# Changes to a minibinder against a Paenibacillus NTF2 fold protein

The target was an NTF2 fold immunity protein domain-containing protein from Paenibacillus.

Target sequence: MLRNNKEKRDLERAAAQIFIDIYNNNHDPKLRLLYQRERPDAVVQVQDATLRPIGIEITHLFYDSEEAKMLLGRSKASSHSMELIELLVKELNNRIQVKEAKISTYSSEYPIALLIRNASPAFGMSEILREKHLIYKPQGKFTHVWFLSRDGSSEWLLKDLNGL

Starting minibinder: MTEEEKKYEKVHALKHMLVHKARKKGIDVKKFLKILNSEPFADIVEVLAVHHLDSITDEEKDALIEAIDKEIKK

In silico complex, binder last:
Amino acid sequence: MLRNNKEKRDLERAAAQIFIDIYNNNHDPKLRLLYQRERPDAVVQVQDATLRPIGIEITHLFYDSEEAKMLLGRSKASSHSMELIELLVKELNNRIQVKEAKISTYSSEYPIALLIRNASPAFGMSEILREKHLIYKPQGKFTHVWFLSRDGSSEWLLKDLNGL
Amino acid sequence: MTEEEKKYEKVHALKHMLVHKARKKGIDVKKFLKILNSEPFADIVEVLAVHHLDSITDEEKDALIEAIDKEIKK
Repeated sequence: MLRNNKEKRDLERAAAQIFIDIYNNNHDPKLRLLYQRERPDAVVQVQDATLRPIGIEITHLFYDSEEAKMLLGRSKASSHSMELIELLVKELNNRIQVKEAKISTYSSEYPIALLIRNASPAFGMSEILREKHLIYKPQGKFTHVWFLSRDGSSEWLLKDLNGL
Repeated sequence: MTEEEKKYEKVHALKHMLVHKARKKGIDVKKFLKILNSEPFADIVEVLAVHHLDSITDEEKDALIEAIDKEIKK
């Protein structure tokens, strides 16, 4: 349990930092990580001193729980049937909807964005976005629904799923 | 990022690049991932990702993919 919680927080911190680096390369004003917490998972600050912090709720996209176990522990490889790209998109949709349902439980004096890190090695950004007609349309509960994914290389890409 | 987080991301990057190439070659992704995440390939990938991610060539990746595909076809 403690190791799983530490691993979760480590992955969240890594995802938040990757997001901040990419965001800052392409946007102004710049962001910096303030701290991690529960609900939301991270708090970032616009470098302009006039603004409230921004909450970042973070979730990781896998095919299923067995893929998550494999990525966290090498000895847990499974013979489960790997699913088509449509099932990965179904899990993406589930993650967005679950987070939208939970947002009302957060004490939020500041805006909250959702960050979805694609943790599955199986499909990249282009492959997932080719199926955009299957992607659930976020209902505006988050200021942004950021999707963070590789696309065949070690480079990261960032896309806002709001307004697809 | 901590060194442990950097290692995780390097391993993820290499696995993703290998799966991406394997899929483009028509290799079954489920079977490929099973072998990729098992010994000895998991250890090979870890060493390559940690020490050689920036220098690994397409030829070296293809050789590893071919070795895994050979295991699939056993």

Every structure and effect described here was computed by a predictive model, not measured.

## H12Q

Binder H12, in helix 1, lay against target A119 and hydrogen bonded to its backbone and to target R150. The H12Q variant was predicted to bind the target far better and became the working design.

Q12 only grazed target R117 and R150, but farther along the helix, binder V19 reached target P121, and binder H20 met target F123 and hydrogen bonded to E127. Replacing a rigid ring with a flexible amide may have let the helix settle more favorably.

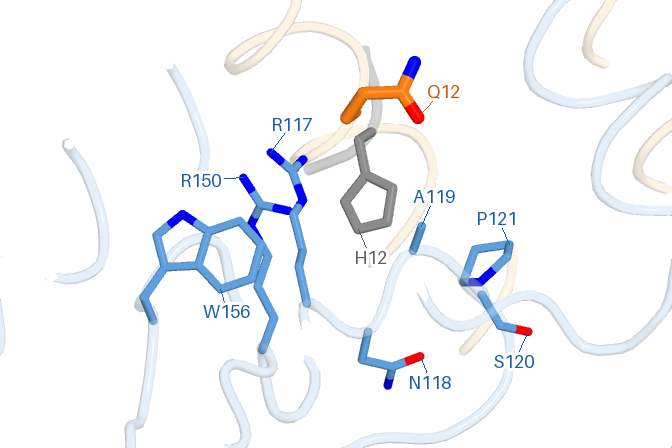
H12Q near target R117, A119 and R150, with the old side chain gray, the new one orange and target residues blue. These views use one predicted model apiece and draw its polar contacts as dashes; some don't hold up in repeat predictions, and the text doesn't count them.

## E9M+A13G

In helix 1, binder E9 formed salt bridges with target R117 and R150, while A13 rested on target R150 and S154. With E9M+A13G, the predicted association deteriorated sharply.

The binder could not be placed reliably. Methionine cannot supply the charge that complemented the arginines, and glycine tends to loosen helices, so either change could have been responsible.

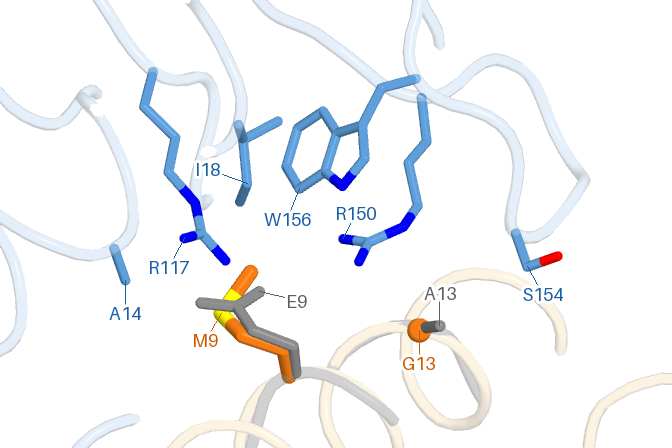
E9M+A13G laid onto the earlier pose, near target R117, R150 and S154.

## H16S+H20Y

Binder H16 hydrogen bonded to the backbone of target P121 and G152. One turn along, H20 touched target A122, F123, E127 and G152. Predicted affinity following H16S+H20Y fell far below that of the working design.

Y20 lay against target F123, E127 and G152, but S16 made neither backbone bond, and binder E9 lost its bonds to target R150. Serine was probably too short to bridge the two target loops, although its effect was not isolated.

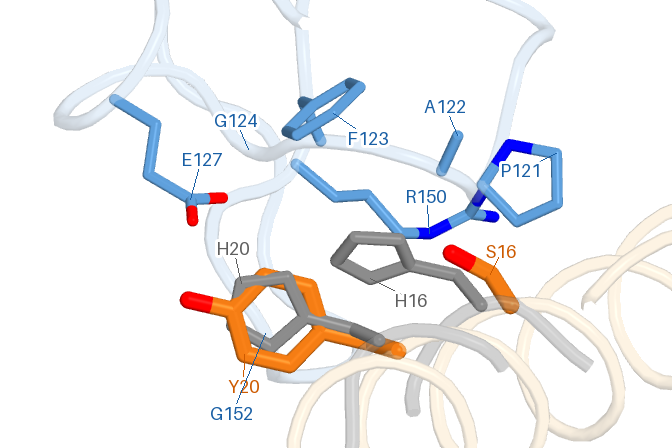
H16S+H20Y with target P121, F123, E127 and G152.

## E39D

Binder E39 sat in a loop and had no lasting contact with the target. According to the model, E39D greatly decreased binding.

D39 also lacked a steady partner. Binder H20 lost target F123, R23 stopped resting on target A122, and V29 traded target E83 for L84. The shorter side chain may have altered the loop, but no direct contact explained the loss.

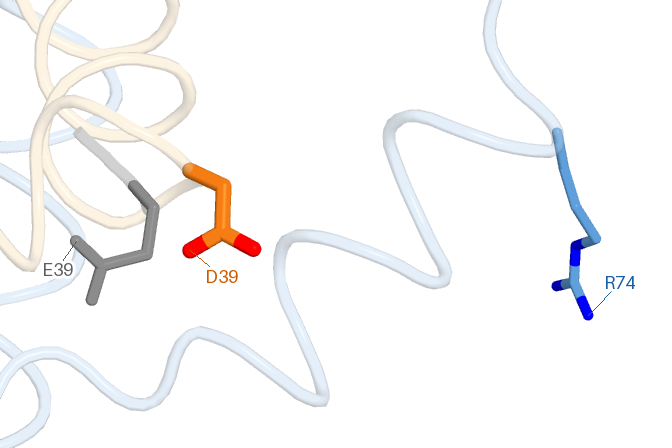
E39D with target R74.

## E9F+L33M

Binder E9 paired with target R117 and R150, and L33, in helix 2, sat against target M70 and P121. Under E9F+L33M, modelled binding was much worse.

No dependable arrangement of the complex emerged. Losing the acid beside the arginines was a plausible cause, though flexible methionine might also have fitted the nonpolar patch less well than leucine.

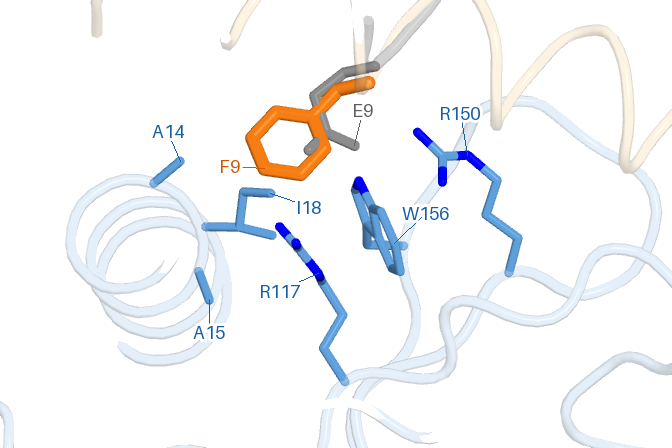
E9F with target I18, R117 and R150.

## K24Y+K34R

Binder K24, in helix 1, only brushed target E127, and K34, in helix 2, had no consistent partner. The K24Y+K34R variant was predicted to bind far worse.

Its position on the target was uncertain. Tyrosine removed a positive charge near target E127, which may have mattered, but the sparse earlier contacts did not account for so large an effect.

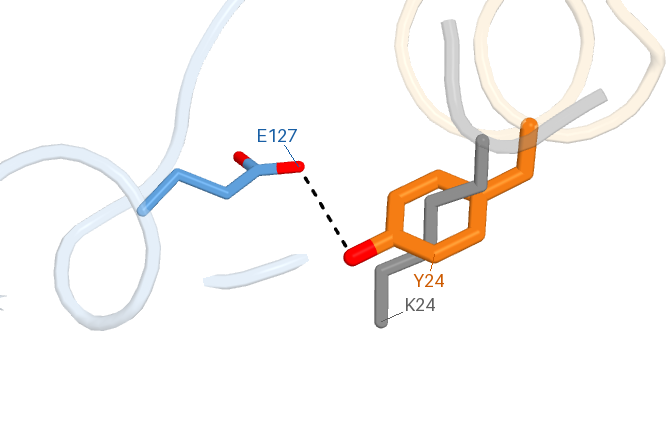
K24Y beside target E127.

## A13L+K30G

Binder A13 touched target R150 and S154, while K30, in helix 2, formed a salt bridge with target D64 and leaned on M70. With A13L+K30G, the modelled association weakened greatly.

The binder shifted. L13 kept the same neighbors, G30 only skimmed target S79 and L84, and binder E9 lost its bonds to target R150. Crowding by leucine or loss of the lysine's charge could each have moved the binder.

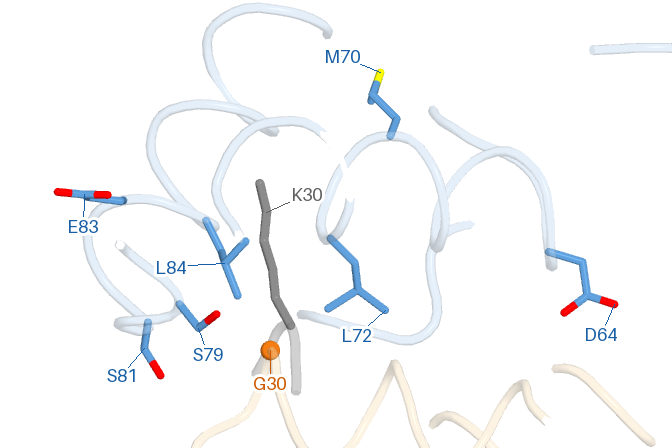
K30G with target D64, M70, S79 and L84.

## Y8F+H20F+K61L

Binder Y8 rested on target L11, and H20 lay among target A122, F123 and G152 with a hydrogen bond to E127. Binder K61, in helix 4, had no regular target contact. Predicted affinity increased following Y8F+H20F+K61L, and this variant became the working design.

F8 stayed on target L11, and L61 remained outside the interface. F20 gave up the hydrogen bond but covered target F123, G124, D151 and G152. Binder K24 gained a salt bridge to target E127, while E9 lost its bonds to target R150. A nonpolar ring probably suited the aromatic and glycine surface around position 20, but none of the changes was tested alone.

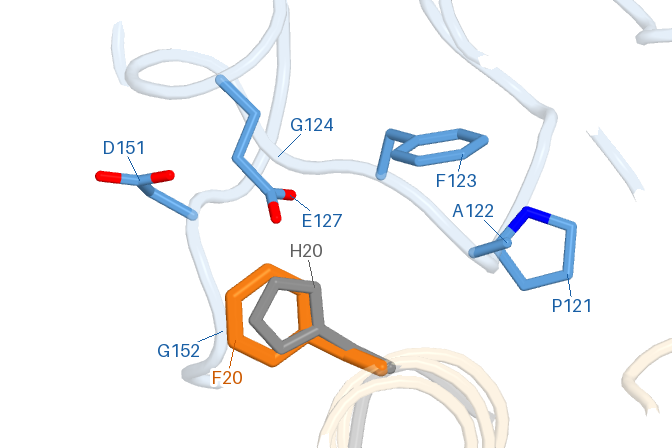
H20F among target F123, G124, D151 and G152.

## H16R

Binder H16 still linked the backbones of target P121 and G152 and pressed against R150. In the model, H16R decreased binding severely.

No trustworthy bound structure resulted. As with the earlier serine variant, this suggested a site that needed histidine's particular reach and shape, with arginine perhaps also repelled by target R150.

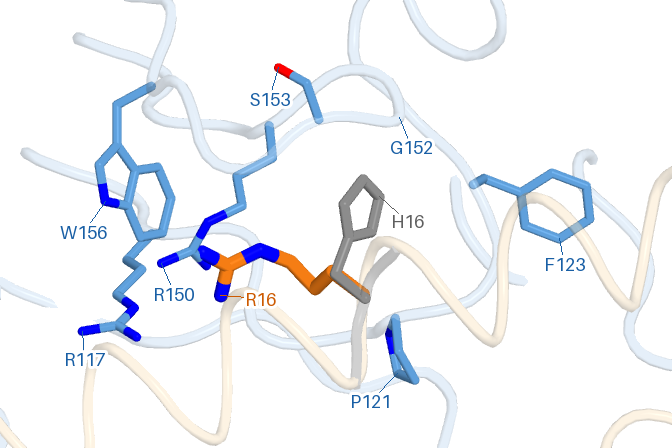
H16R laid onto the earlier pose, near target P121, R150 and G152.

## E5S+F8V+R23L

Along helix 1, binder E5 paired with target R13 despite the nearby like charge of target D10, and F8 touched target L11. Binder R23 bonded to the backbone of target A122, lay on F123 and formed a salt bridge with E127. Under E5S+F8V+R23L, predicted binding was far worse.

The model found no convincing placement. Removing salt bridges at both ends of the helix while shrinking an aromatic contact probably took away too much support.

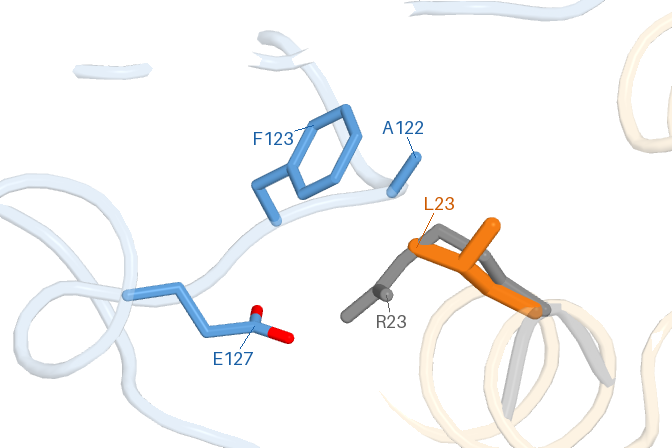
R23L laid onto the earlier pose, beside target A122, F123 and E127.

## I44V

Binder I44, in helix 3, made no persistent target contact. The I44V variant was predicted to bind about as well as the working design, which stayed unchanged.

V44 likewise stayed off the target, and the binder apparently tolerated a slightly smaller branched side chain there.

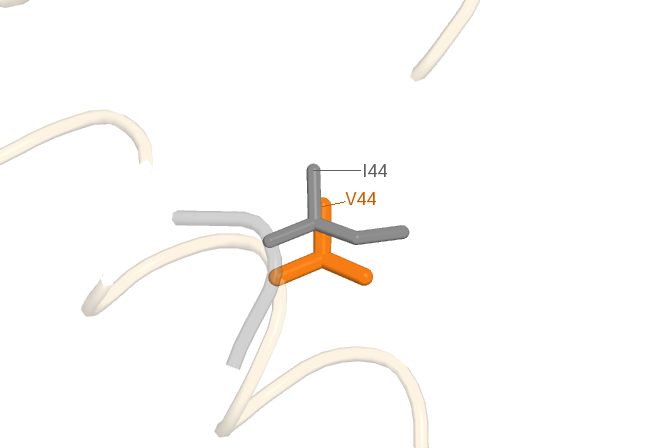
I44V, with no target residue close enough to draw.

## A13Y+K15Q

In helix 1, binder A13 sat against target S154, and K15 lightly touched target P121. With A13Y+K15Q, the computed association deteriorated steeply.

The complex was too uncertain for contacts to be read. Tyrosine may have overfilled a space suited to alanine. The glycine and leucine variants had also fared poorly, but each carried a second change, as this one did.

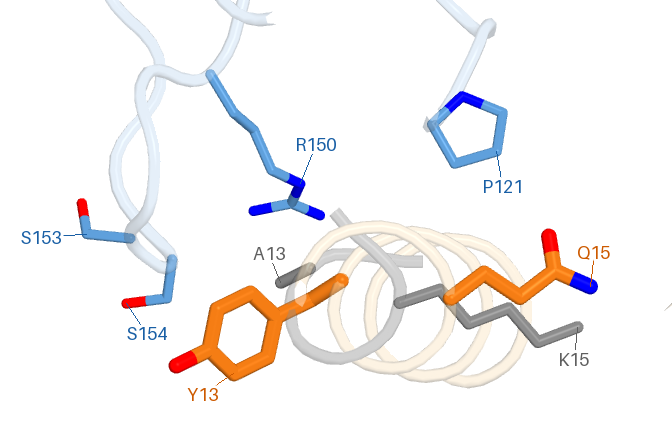
A13Y+K15Q with target P121, R150, S153 and S154.

## E9D+L33M+K34H

Binder E9 formed a salt bridge with target R117, L33 lay on target M70 and L71, and K34 just reached target S78. Relative to the working design, expected affinity dropped greatly following E9D+L33M+K34H.

No clear binding position was found. Aspartate kept the charge with less reach, so length may have mattered at position 9. L33M, present in an earlier unfavorable variant, and K34H were also possible causes.

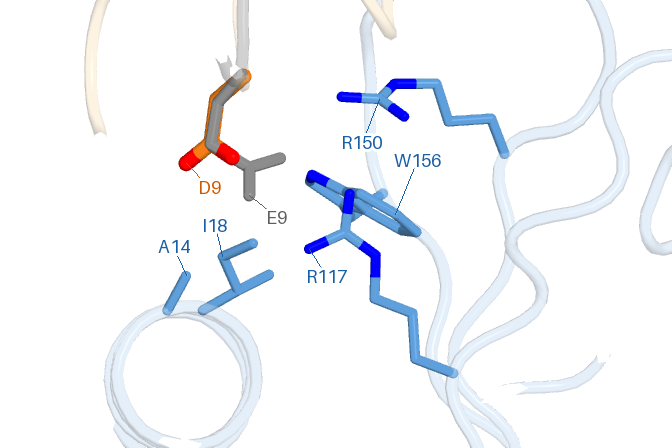
E9D laid onto the earlier pose, near target R117 and R150.

## A67E

Binder A67, in helix 4, lay outside the interface. According to the model, A67E left binding essentially unaffected, and it was not carried forward.

E67 found no target partner. A salt bridge between binder K30 and target E66 disappeared, suggesting that this pairing was dispensable.

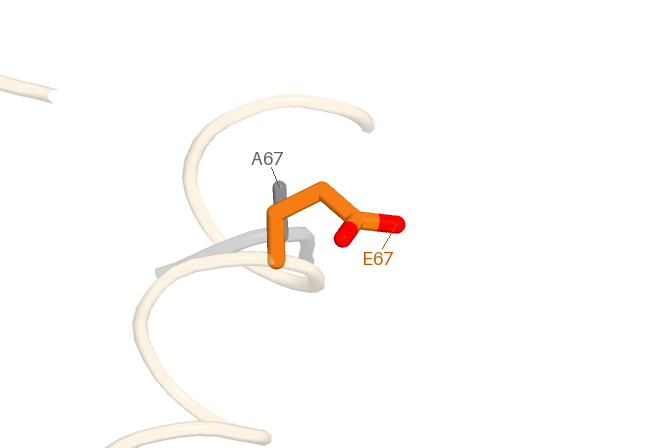
A67E, with no target residue near enough to show.

## I44V+A49G

Binder I44 and A49 both belonged to helix 3, and neither steadily touched the target. Under I44V+A49G, predicted binding was better, and both changes entered the working design.

Neither new residue engaged the target, but binder K30 gained contact with target H80 and lost its salt bridge to E66. Since I44V alone had been neutral, the gain seemed to depend on A49G, by itself or together with V44. A small adjustment between the helices was possible, though the contacts did not establish it.

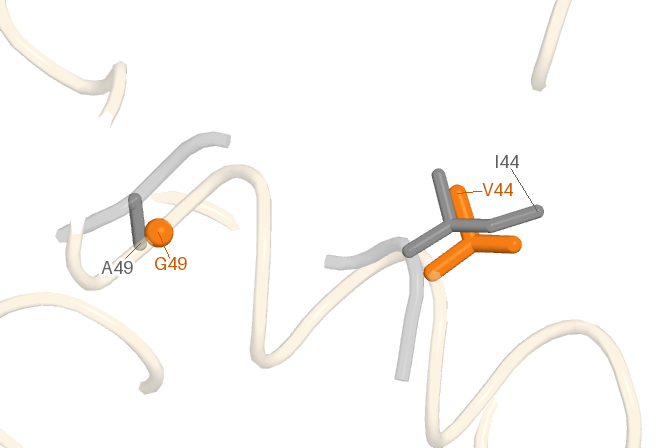
I44V+A49G, with no target residue within drawing distance.

## V29M+K30R

In helix 2, binder V29 touched target E83 and A122. Binder K30 lay against target Y63 and H80 and formed salt bridges with D64 and E83. The V29M+K30R variant was predicted to bind much worse.

Both new residues made only glancing contact with target E83, and binder F20 lost target F123 and G124. The larger side chains may have pushed the binder away, even though the positive charge was preserved.

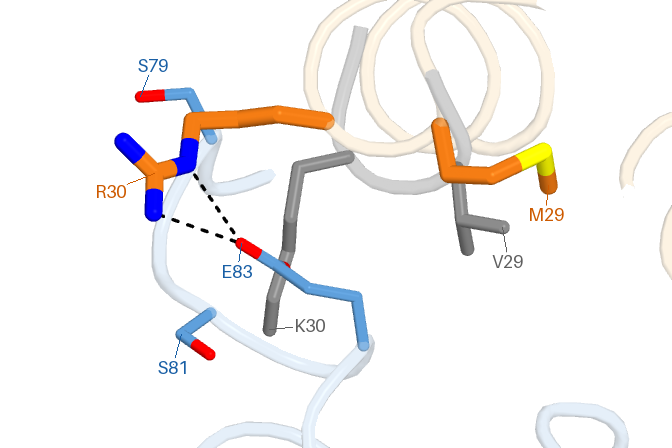
V29M+K30R near target S79, S81 and E83, with the old binder laid onto the new pose.

## M1I+K24S+K31E

Binder M1, at the start of the chain, rested on target A14, K24 paired with target E127, and K31 grazed target S79. With M1I+K24S+K31E, the predicted association worsened substantially.

I1 kept its contact with target A14, but S24 and E31 had no stable partners, and binder E5 lost its salt bridge to target R13. Removing both lysines and adding an acid probably made the binder a poorer match for the target's acidic residues.

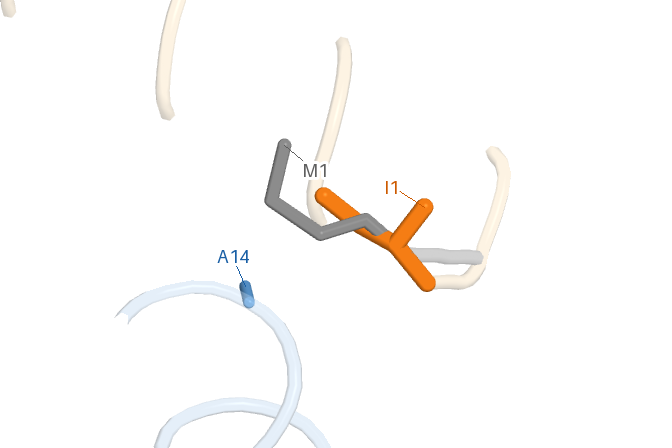
M1I beside target A14, with the old binder laid onto the new pose.

## E9Q

Binder E9 still formed its salt bridge with target R117. Following E9Q, computed affinity fell far below that of the working design.

Q9 hydrogen bonded to target R117 and made a backbone hydrogen bond with R150, while binder K30 lost target E83. Glutamine is nearly the same size as glutamate, so the result pointed to the charge, for which neutral hydrogen bonds seemed a poor substitute.

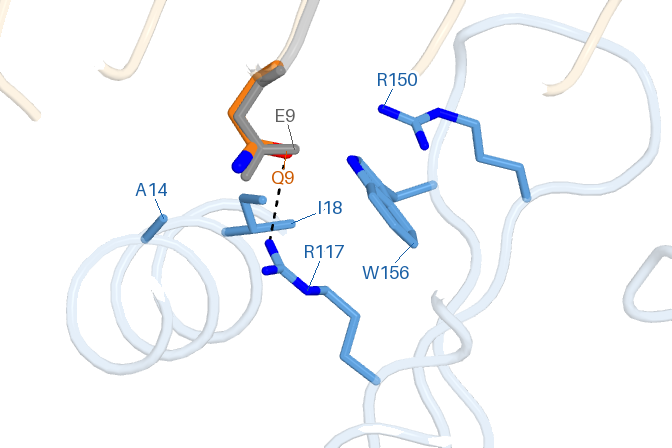
E9Q with target R117, R150 and W156.

## Y8F+H12Q+H20F+I44V+A49G+K61L

The best design overall combined H12Q, Y8F+H20F+K61L and I44V+A49G. It was predicted to bind far better than the starting minibinder, and its interface was modelled with confidence.

Final sequence: MTEEEKKFEKVQALKHMLVFKARKKGIDVKKFLKILNSEPFADVVEVLGVHHLDSITDEELDALIEAIDKEIKK

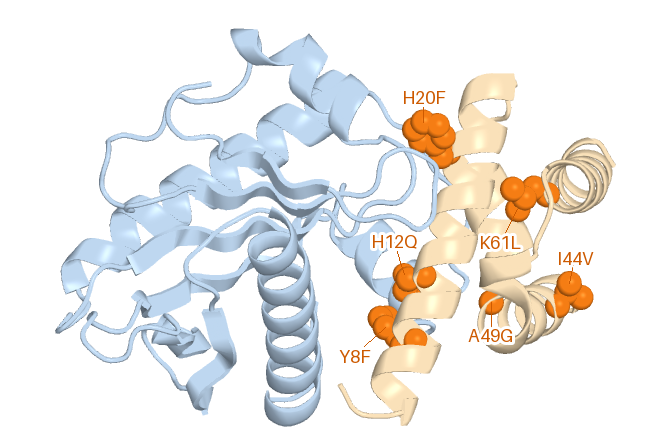
The final complex, with the target pale blue, the binder pale orange and side chains that differ from the start as orange spheres.

## What the predictions favored

Binder helix 1 carried most of the interface. The predictions favored glutamate at position 9 facing target R117, glutamine over histidine at 12, and histidine at 16 between the backbones of target P121 and G152. Single changes supported each of these preferences.

Combined changes suggested the rest: phenylalanine at binder position 8 against target L11, alanine at 13 against target S154, and phenylalanine at 20 over target F123 and G124. The favored charges were complementary, with binder E5 facing target R13, and R23 and K24 facing target E127. Helix 2 did best with compact V29, lysine at 30 between target D64 and E83, and leucine at 33 on target M70 and P121.

The predictions disfavored variants that neutralized binder position 9, resized 13 or 16, enlarged 29 and 30, or removed positive charge from 23, 24 or 30. Positions without steady target contacts also mattered: the model favored V44 together with G49, and strongly disfavored shortening E39 to aspartate.